Q: A tryptophan stands between a proline and a histidine in a loop of this target, a Rieske 2Fe-2S domain-containing protein from Actinomycetota.

The target sequence is: MSSESVRVNVEDVQREGRMELELGGRTVVVFAVDDRFVAYVDTCAHLGGPVCSQGSRHRFYTARVQQDGRVEPYFAPGGEVVIVCPWHGWEYDLNNGVSLADRTKSLKAATVTHDRDELVVSL

The starting minibinder, 94 residues long, is: GLKAIVEDIYEFFRQMEERVDELDESDEDKKARKQQIQLFKDELDEIVKKYNSGLMKDEDAREFLRLLLPRIDFFAETLGMEKTQKAIRRLINQ

Backbone model:
């Protein structure tokens, strides 16, 4: 009974990059990350700021250590992206919602599934 | 060179910490901001450490810095420091 869902067109999310949805009285934002989709409640784990709807996206990298010990930047296929809260600048890994500055904190994820040309988003 | 760019970025971190101390915010809010600054410091420290030990080419170190700066720039905007971030960006891109 309490599990509700909202549908949104895949093409709309891909075109806009992100879209705001209302789900269970909360604002949920669905993001396109290349061919993947993720969704989070629009509430920064710090003080509730609108991290998803108003946050800035930036490329994120990891270091790769070569066999000879040399270090280079690495970008996983599909792109690694952070989303940055506009209130206090906390960064979150967009792929999993985890805060970079405090890994014990995370955004609340919503479930996203494909149904043909739509995404079904639920809490 | 690269050393001068890195020194400018470390100085910018010091300026950000001073700016945080000046904000009319709770201790908890200031702590959260300093946690983010510490993340940037740790990332720069790793770049510098690998570069100085010969584990990172000059071009790779510059690429790490180029990827780090937009994140620093946006954070600095939340503190009202947009002017300083533009100067750092120009130095990196020259």
């Amino acid at each position: 009974m309490s599990s509700e869902s909202v549908r949104v067109n895949v093409e709309d999310v891909q075109r806009e990059g992100r879209m705001e949805l209302e789900l269970g009285g909360r604002t949920v934002v669905v993001f396109a990350v290349d061919d993947r989709f993720v969704a989070y409640v629009d509430t920064c784990a710090h003080l509730g700021g609108p991290v998803c709807s108003q946050g800035s996206r930036h490329r994120f990298y990891t270091a790769r250590v070569q066999q000879d010990g040399r270090v280079e930047p690495y970008f996983a296929p599909g792109g690694e992206v952070v989303i940055v809260c506009p209130w206090h600048g906390w960064e979150y890994d967009l792929n999993n919602g985890v805060s970079l500055a405090d890994r014990t904190k995370s955004l609340k994820a919503a479930t996203v599934t494909h149904d043909r040309d739509e995404l079904v988003v639920s809490l | 060179g690269l050393k001068a760019i890195v020194e400018d970025i470390y100085e910018f971190f010091r300026q950000m910490e001073e700016r945080v101390d000046e904000l009319d915010e709770s201790d908890e809010d200031k702590k959260a901001r300093k946690q983010q600054i510490q993340l940037f410091k740790d990332e720069l420290d790793e770049i510098v450490k690998k570069y100085n030990s010969g584990l990172m080419k000059d071009e790779d170190a510059r690429e790490f810095l180029r990827l780090l700066l937009p994140r620093i720039d946006f954070f600095a905007e939340t503190l009202g420091m947009e002017k300083t971030q533009k100067a750092i960006r120009r130095l990196i891109n020259q």

How do the two meet?

A: That tryptophan is the target's W87, and the starting binder has no reliable placement there or anywhere else. Every structure and outcome here is computed, and none is confirmed by experiment. Each design edits the best binder so far, the incumbent, and is compared with it.

Q: Take E43V in helix 2, with F64V, R71K and F74L in helix 3. Would they tighten or loosen the grip on the target?

A: Loosen it, by prediction, so they are dropped. Neither binder is placed with confidence, so contacts cannot explain the result.

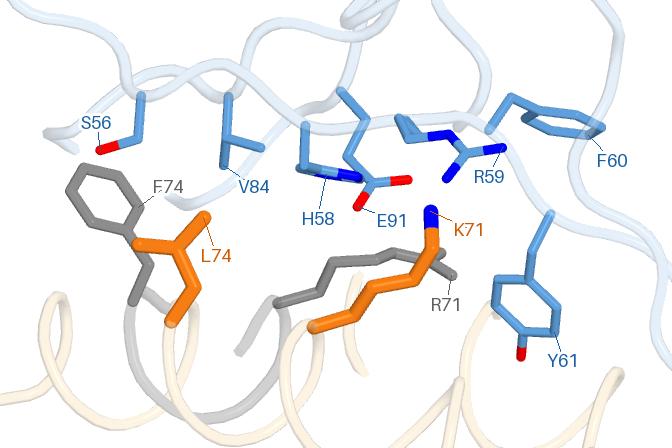
R71K and F74L are shown with target H58, Y61, V84 and E91, with old side chains gray, new ones orange and target residues blue. The close-ups each come from a single predicted structure, whose polar contacts are dashed; some don't hold up in repeat predictions, and the text doesn't count them.

Q: Would Q35A in helix 2, M56E in a loop and D60K in helix 3 make it bind any differently?

A: Yes, more weakly in the prediction, and the start remains the incumbent. The edits remove an amide, add a charge and reverse another, but their partners, if any, are unknown.

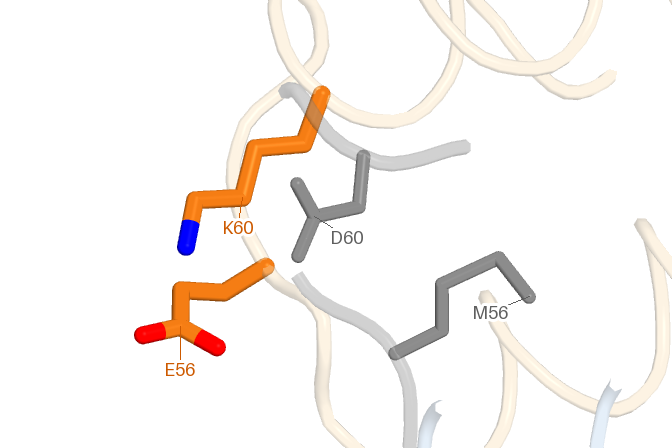
D60K and M56E are shown with the old binder laid onto the new pose and no target residue near enough to draw.

Q: Does a design with L55N in the loop and R71A in helix 3 retain, exceed or fall short of the incumbent's binding?

A: It is predicted to fall short and is set aside. There is still no trustworthy pose to suggest why.

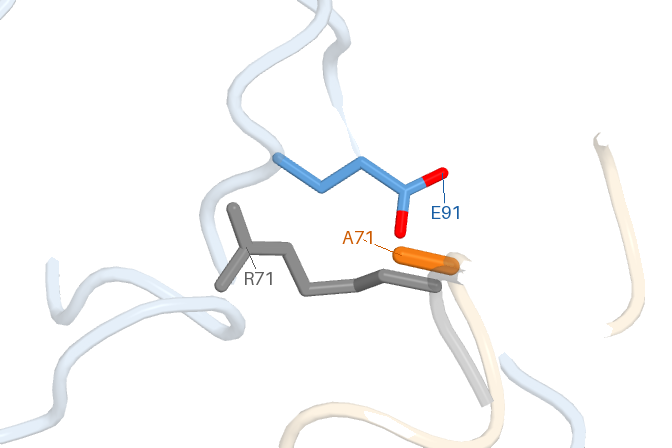
R71A is shown with target E91, the old binder laid onto the new pose.

Q: Would A4E in helix 1, with E43Q, K50L and S53A in helix 2, tighten or loosen the grip?

A: Tighten it, as modelled, and all four carry forward. The binder now has a defined pose, with L50 against target V71 and Q43 grazing target Y61, while E4 and A53 make no lasting contact. Leucine plausibly suits a valine neighbour better than lysine does, though no single edit can take the credit.

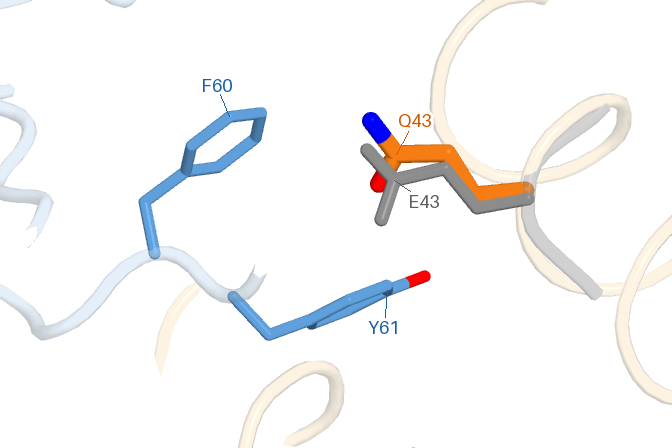
E43Q is shown with target F60 and Y61.

Q: L39 in helix 2 rests on target L100 and A101, and D60 in helix 3 lies against target E72 and P73. Would L39V with D60M change binding?

A: Yes, predicted binding is stronger, and both are kept. V39 holds the same partners, while M60 rests on target P73. Removing an acid from beside target E72 probably relieves repulsion. Other contacts shift too: binder A32 and Q36 gain hydrogen bonds to target W90 and E91 respectively, while binder D29 loses its bond to target H46.

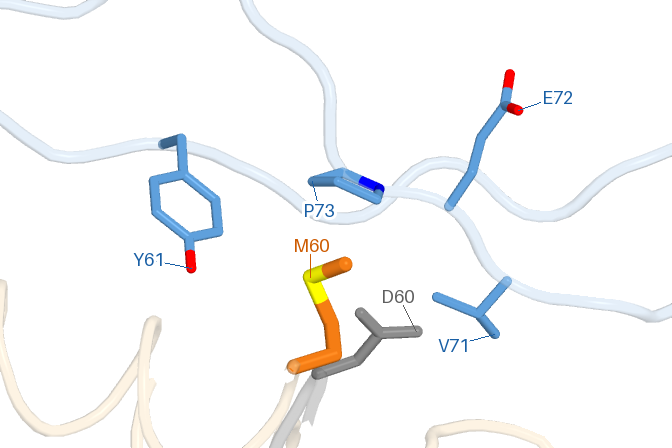
D60M is shown with target Y61, V71, E72 and P73.

Q: Loop residue L55 skims target G69, R70 and V71. In helix 3, R71 meets target H58, F60 and V82 and forms a salt bridge with E91, while F75 covers target G89. How does a design with L55Y, R71N and F75W compare with the incumbent?

A: It falls far short in predicted binding and is discarded. The pose becomes uncertain. Asparagine lacks arginine's reach and charge, and tryptophan may crowd the glycine, but these effects cannot be separated.

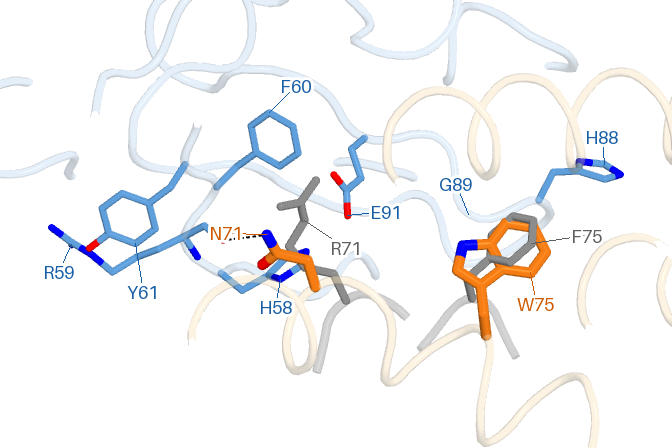
R71N and F75W are shown with target H58, F60, G89 and E91.

Q: In helix 2, F40 touches target E91 and E46 has no regular partner. F74 in helix 3 meets target S56, V84 and P86. Would F40L, E46I and F74V tighten or loosen the hold?

A: Tighten it, the prediction says, giving a new incumbent. Yet L40 only brushes target E91, V74 keeps just target V84, and I46 has no consistent contact here. The contacts do not explain the gain.

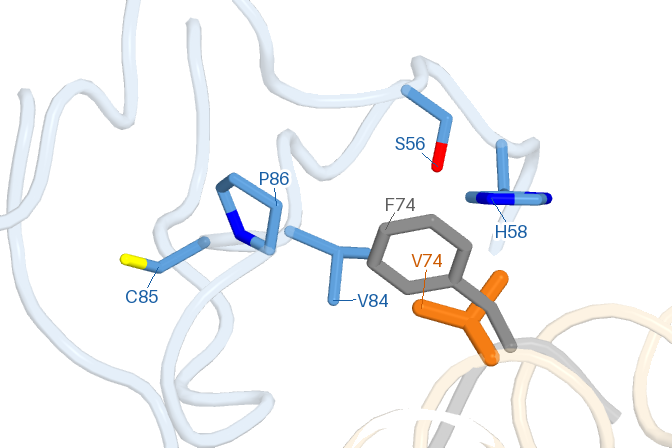
F74V is shown with target S56, V84 and P86.

Q: Would F75Q alone, replacing the helix 3 ring over target G89, make any difference?

A: Essentially none to predicted binding, so F75 stays. Glutamine still lies against target G89 and adds a hydrogen bond to its backbone, while binder A32 loses its bond to target W90. Gains and losses may cancel, and a ring seems dispensable here.

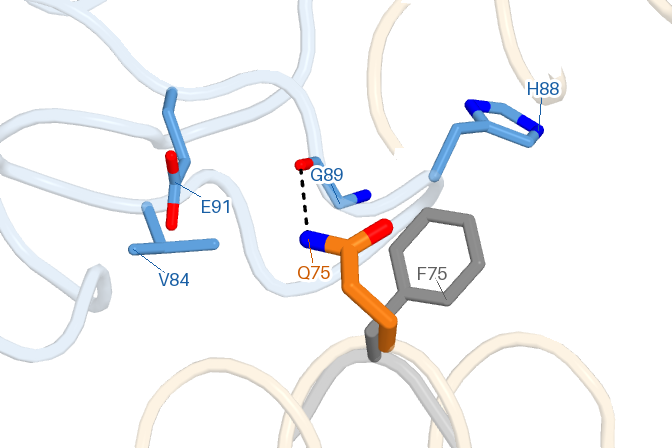
F75Q is shown with target V84, H88, G89 and E91.

Q: In helix 2, Q35 touches target A101, and Q36 lies along target G89, W90 and E91, hydrogen bonding to that glutamate's backbone and side chain. M60 in helix 3 meets target P73. Do Q35V, Q36F and M60A retain the incumbent's binding?

A: They are computed to fall far short, and none is kept. The binder loses its defined placement. Phenylalanine cannot make glutamine's hydrogen bonds, a likely cause, though the smaller side chains at 35 and 60 could contribute.

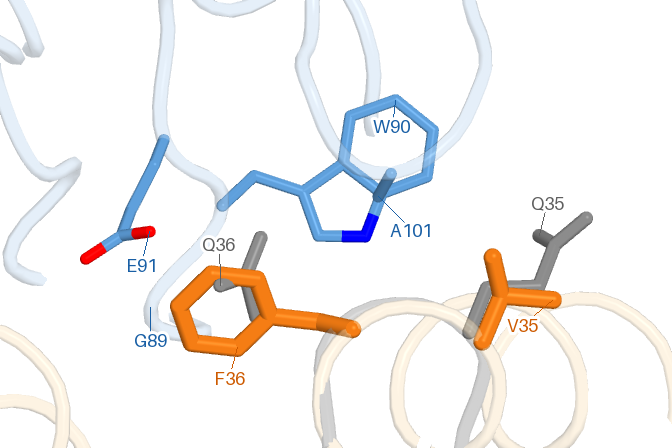
Q36F and Q35V are shown with target G89, W90, E91 and A101, the variant laid onto the earlier design's pose.

Q: L67 in helix 3 leans on target Y61. Would L67E tighten or loosen the grip?

A: Tighten it, by prediction, and E67 carries forward. It lies against target R59 and F75 and forms a salt bridge with that arginine, while binder Q43 gains contact with target F60. This edit stands alone, so the gain is its own, probably through the pairing of opposite charges.

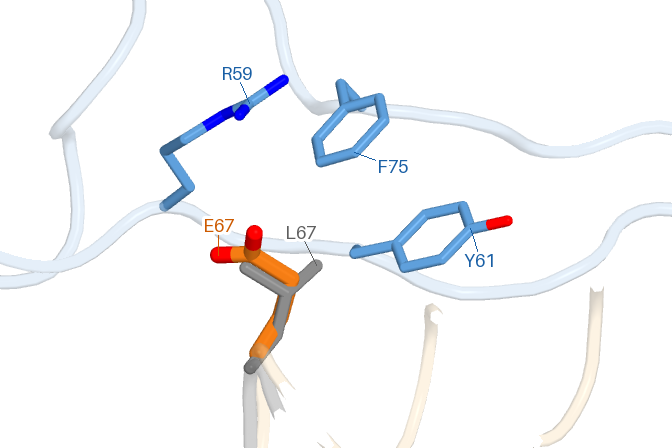
L67E is shown with target R59, Y61 and F75.

Q: I37 in helix 2 has no lasting target contact. In helix 3, M60 rests on target P73 and P70 grazes target H58. Would I37V, M60L and P70K alter binding?

A: Yes, it is expected to be stronger, and this becomes the incumbent. The contacts are unchanged and offer no explanation. Replacing proline may steady the helix, or leucine may fit target P73 better.

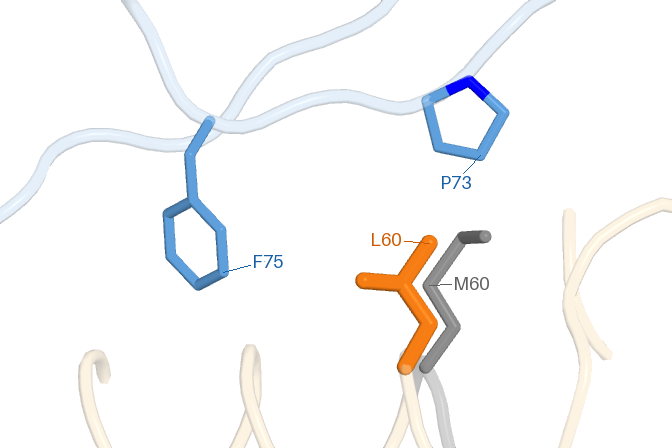
M60L is shown with target P73 and F75, the old binder laid onto the new pose.

Q: L40 in helix 2 brushes target E91, and K70 in helix 3 brushes target H58. Loop residue M56 and nearby L60 both meet target P73. Do L40E, M56I, L60Y and K70M match, exceed or fall short of the incumbent?

A: They fall far short in the prediction and are dropped. I56 and M70 keep the old contacts, but E40 puts an acid near target E91, and Y60 loses hold of target P73. Repulsion and a poorly fitting ring are both plausible causes.

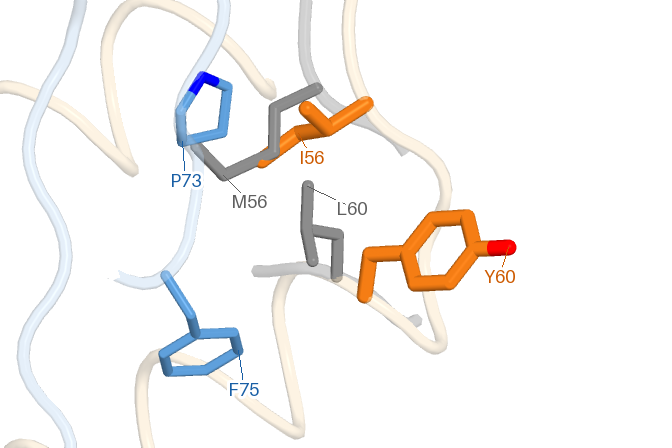
L60Y and M56I are shown with target P73 and F75.

Q: D29 in helix 2 skims target H46 and L47, and F64 in helix 3 nestles among target Y61, P73, Y74 and F75. Would D29N with F64W tighten or loosen the hold?

A: Loosen it greatly, as modelled, so the incumbent stands. N29 skims the same residues. W64 keeps its partners and adds target T62, but binder I46, which by now reaches target Y61, loses that contact. The larger ring may disturb neighbouring packing, although D29N cannot be excluded.

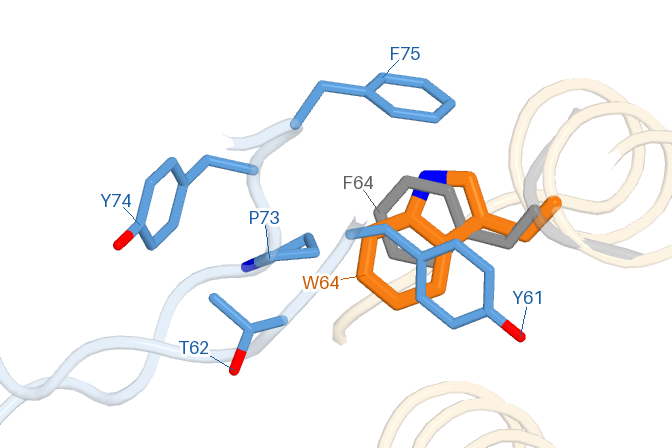
F64W is shown with target Y61, T62, P73, Y74 and F75.

Q: In helix 3, L60 meets target P73 and L68 meets target Y61. Would L60F and L68V, together with D29N beside target H46 and L47, leave binding any different?

A: Yes, predicted binding is far weaker, and none is kept. F60 reaches target P73 and F75, and N29's contacts are unchanged, but both V68 and I46 lose target Y61. Thinner packing around that tyrosine may be responsible, though no edit is isolated.

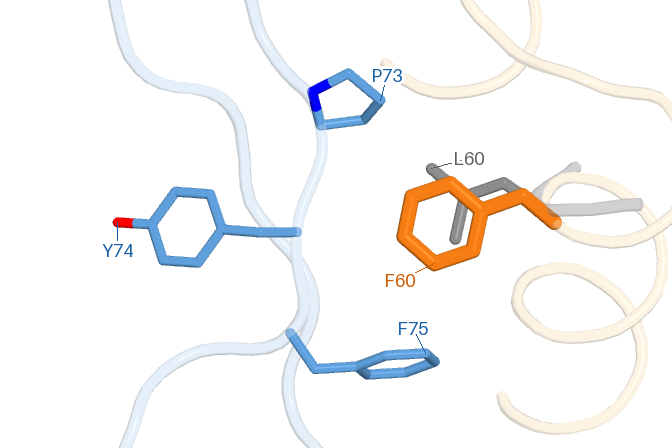
L60F is shown with target P73, Y74 and F75.

Q: Along helix 3, F64 sits among target Y61, P73, Y74 and F75, E67 meets target R59 and F75, and K70 grazes target H58. How do F64M, E67L and K70E measure up to the incumbent?

A: They fall far short in computed binding and are discarded. M64 keeps only target Y61 and P73, L67 just brushes target F75, and E70 still grazes target H58. Binder L68 also loses target Y61. Giving up both the ring and the acid beside target R59 probably accounts for much of this.

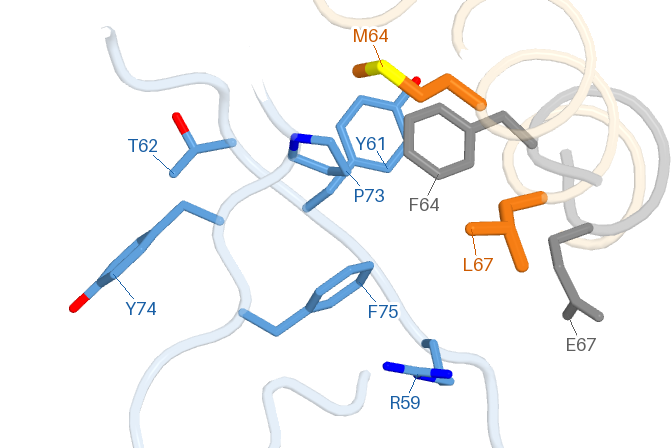
F64M and E67L are shown with target R59, Y61, P73, Y74 and F75.

Q: Also in helix 3, R71 lies on target H58 and pairs with target E91, F75 covers target G89, and T78 touches target W87 and H88. Would R71A, F75L and T78A tighten or loosen the grip?

A: Loosen it sharply, by prediction, leaving the incumbent in place. No dependable pose remains. Since position 75 tolerates glutamine, the lost salt bridge or threonine contacts are likelier causes, though leucine may behave differently.

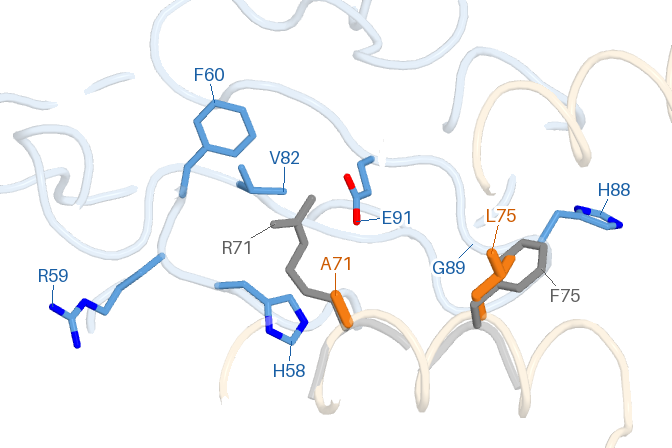
R71A and F75L are shown with target H58, H88, G89 and E91.

Q: In helix 2, Q36 hydrogen bonds to target E91 and V39 meets target L100 and A101. In helix 3, L60 touches target P73 and R71 pairs with target E91. Would Q36N, V39A, L60F and R71H change binding?

A: Yes, it is predicted to be far weaker, and the edits are dropped. The binder cannot be placed reliably. Asparagine is shorter than glutamine, and histidine is shorter than arginine and mostly neutral, so both may miss target E91. The other edits could matter too.

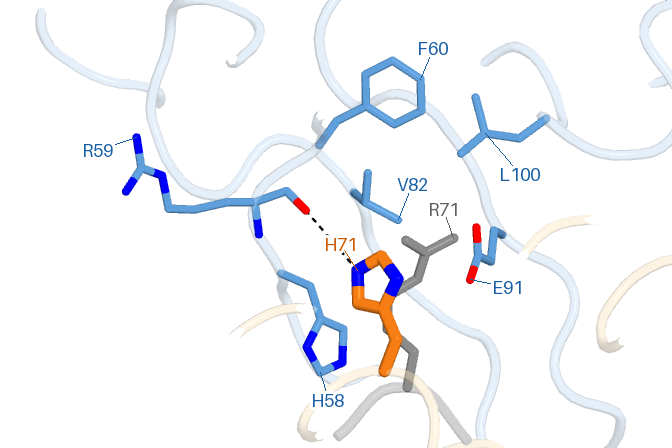
R71H is shown with target H58, F60, V82 and E91.

Q: Which design is best overall?

A: The incumbent carrying A4E, I37V, L39V, F40L, E43Q, E46I, K50L, S53A, D60L, L67E, P70K and F74V. Its predicted binding is far better than the start's, and its modelled interface is confident.

Its sequence is: GLKEIVEDIYEFFRQMEERVDELDESDEDKKARKQQVQVLKDQLDIIVKLYNAGLMKDELAREFLRELLKRIDVFAETLGMEKTQKAIRRLINQ

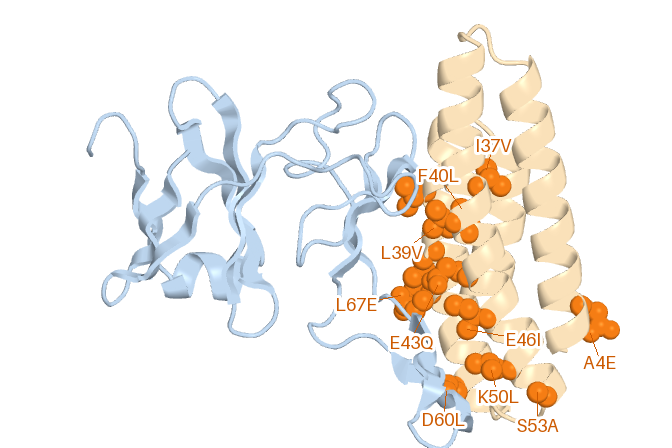
The whole final complex is shown with the target pale blue, the binder pale orange and side chains that differ from the start as orange spheres.

Q: What does this target want from a binder?

A: The predictions favor helices 2 and 3 presenting a nonpolar patch to the target's strands. Binder I46, I47, F64 and L68 gather around target Y61, while binder L50, M56 and L60 cover target P73. Valines suffice at 39, against target L100 and A101, and at 74, against target V84.

They also favor polar side chains with enough reach: Q36 and R71 for target E91, Q43 for the backbone of target Y61, and E67 beside target R59, the only gain traced to a single edit. A32 nestles against target H46 and W90, T78 meets target W87 and H88, and binder position 75 accepts phenylalanine or glutamine.

They disfavor acids beside target E72 or E91, aromatic rings at binder position 60, shortening L68, and replacing Q36, F64 or R71. Each of those warnings comes from combined edits, so the blame on any one position remains an inference.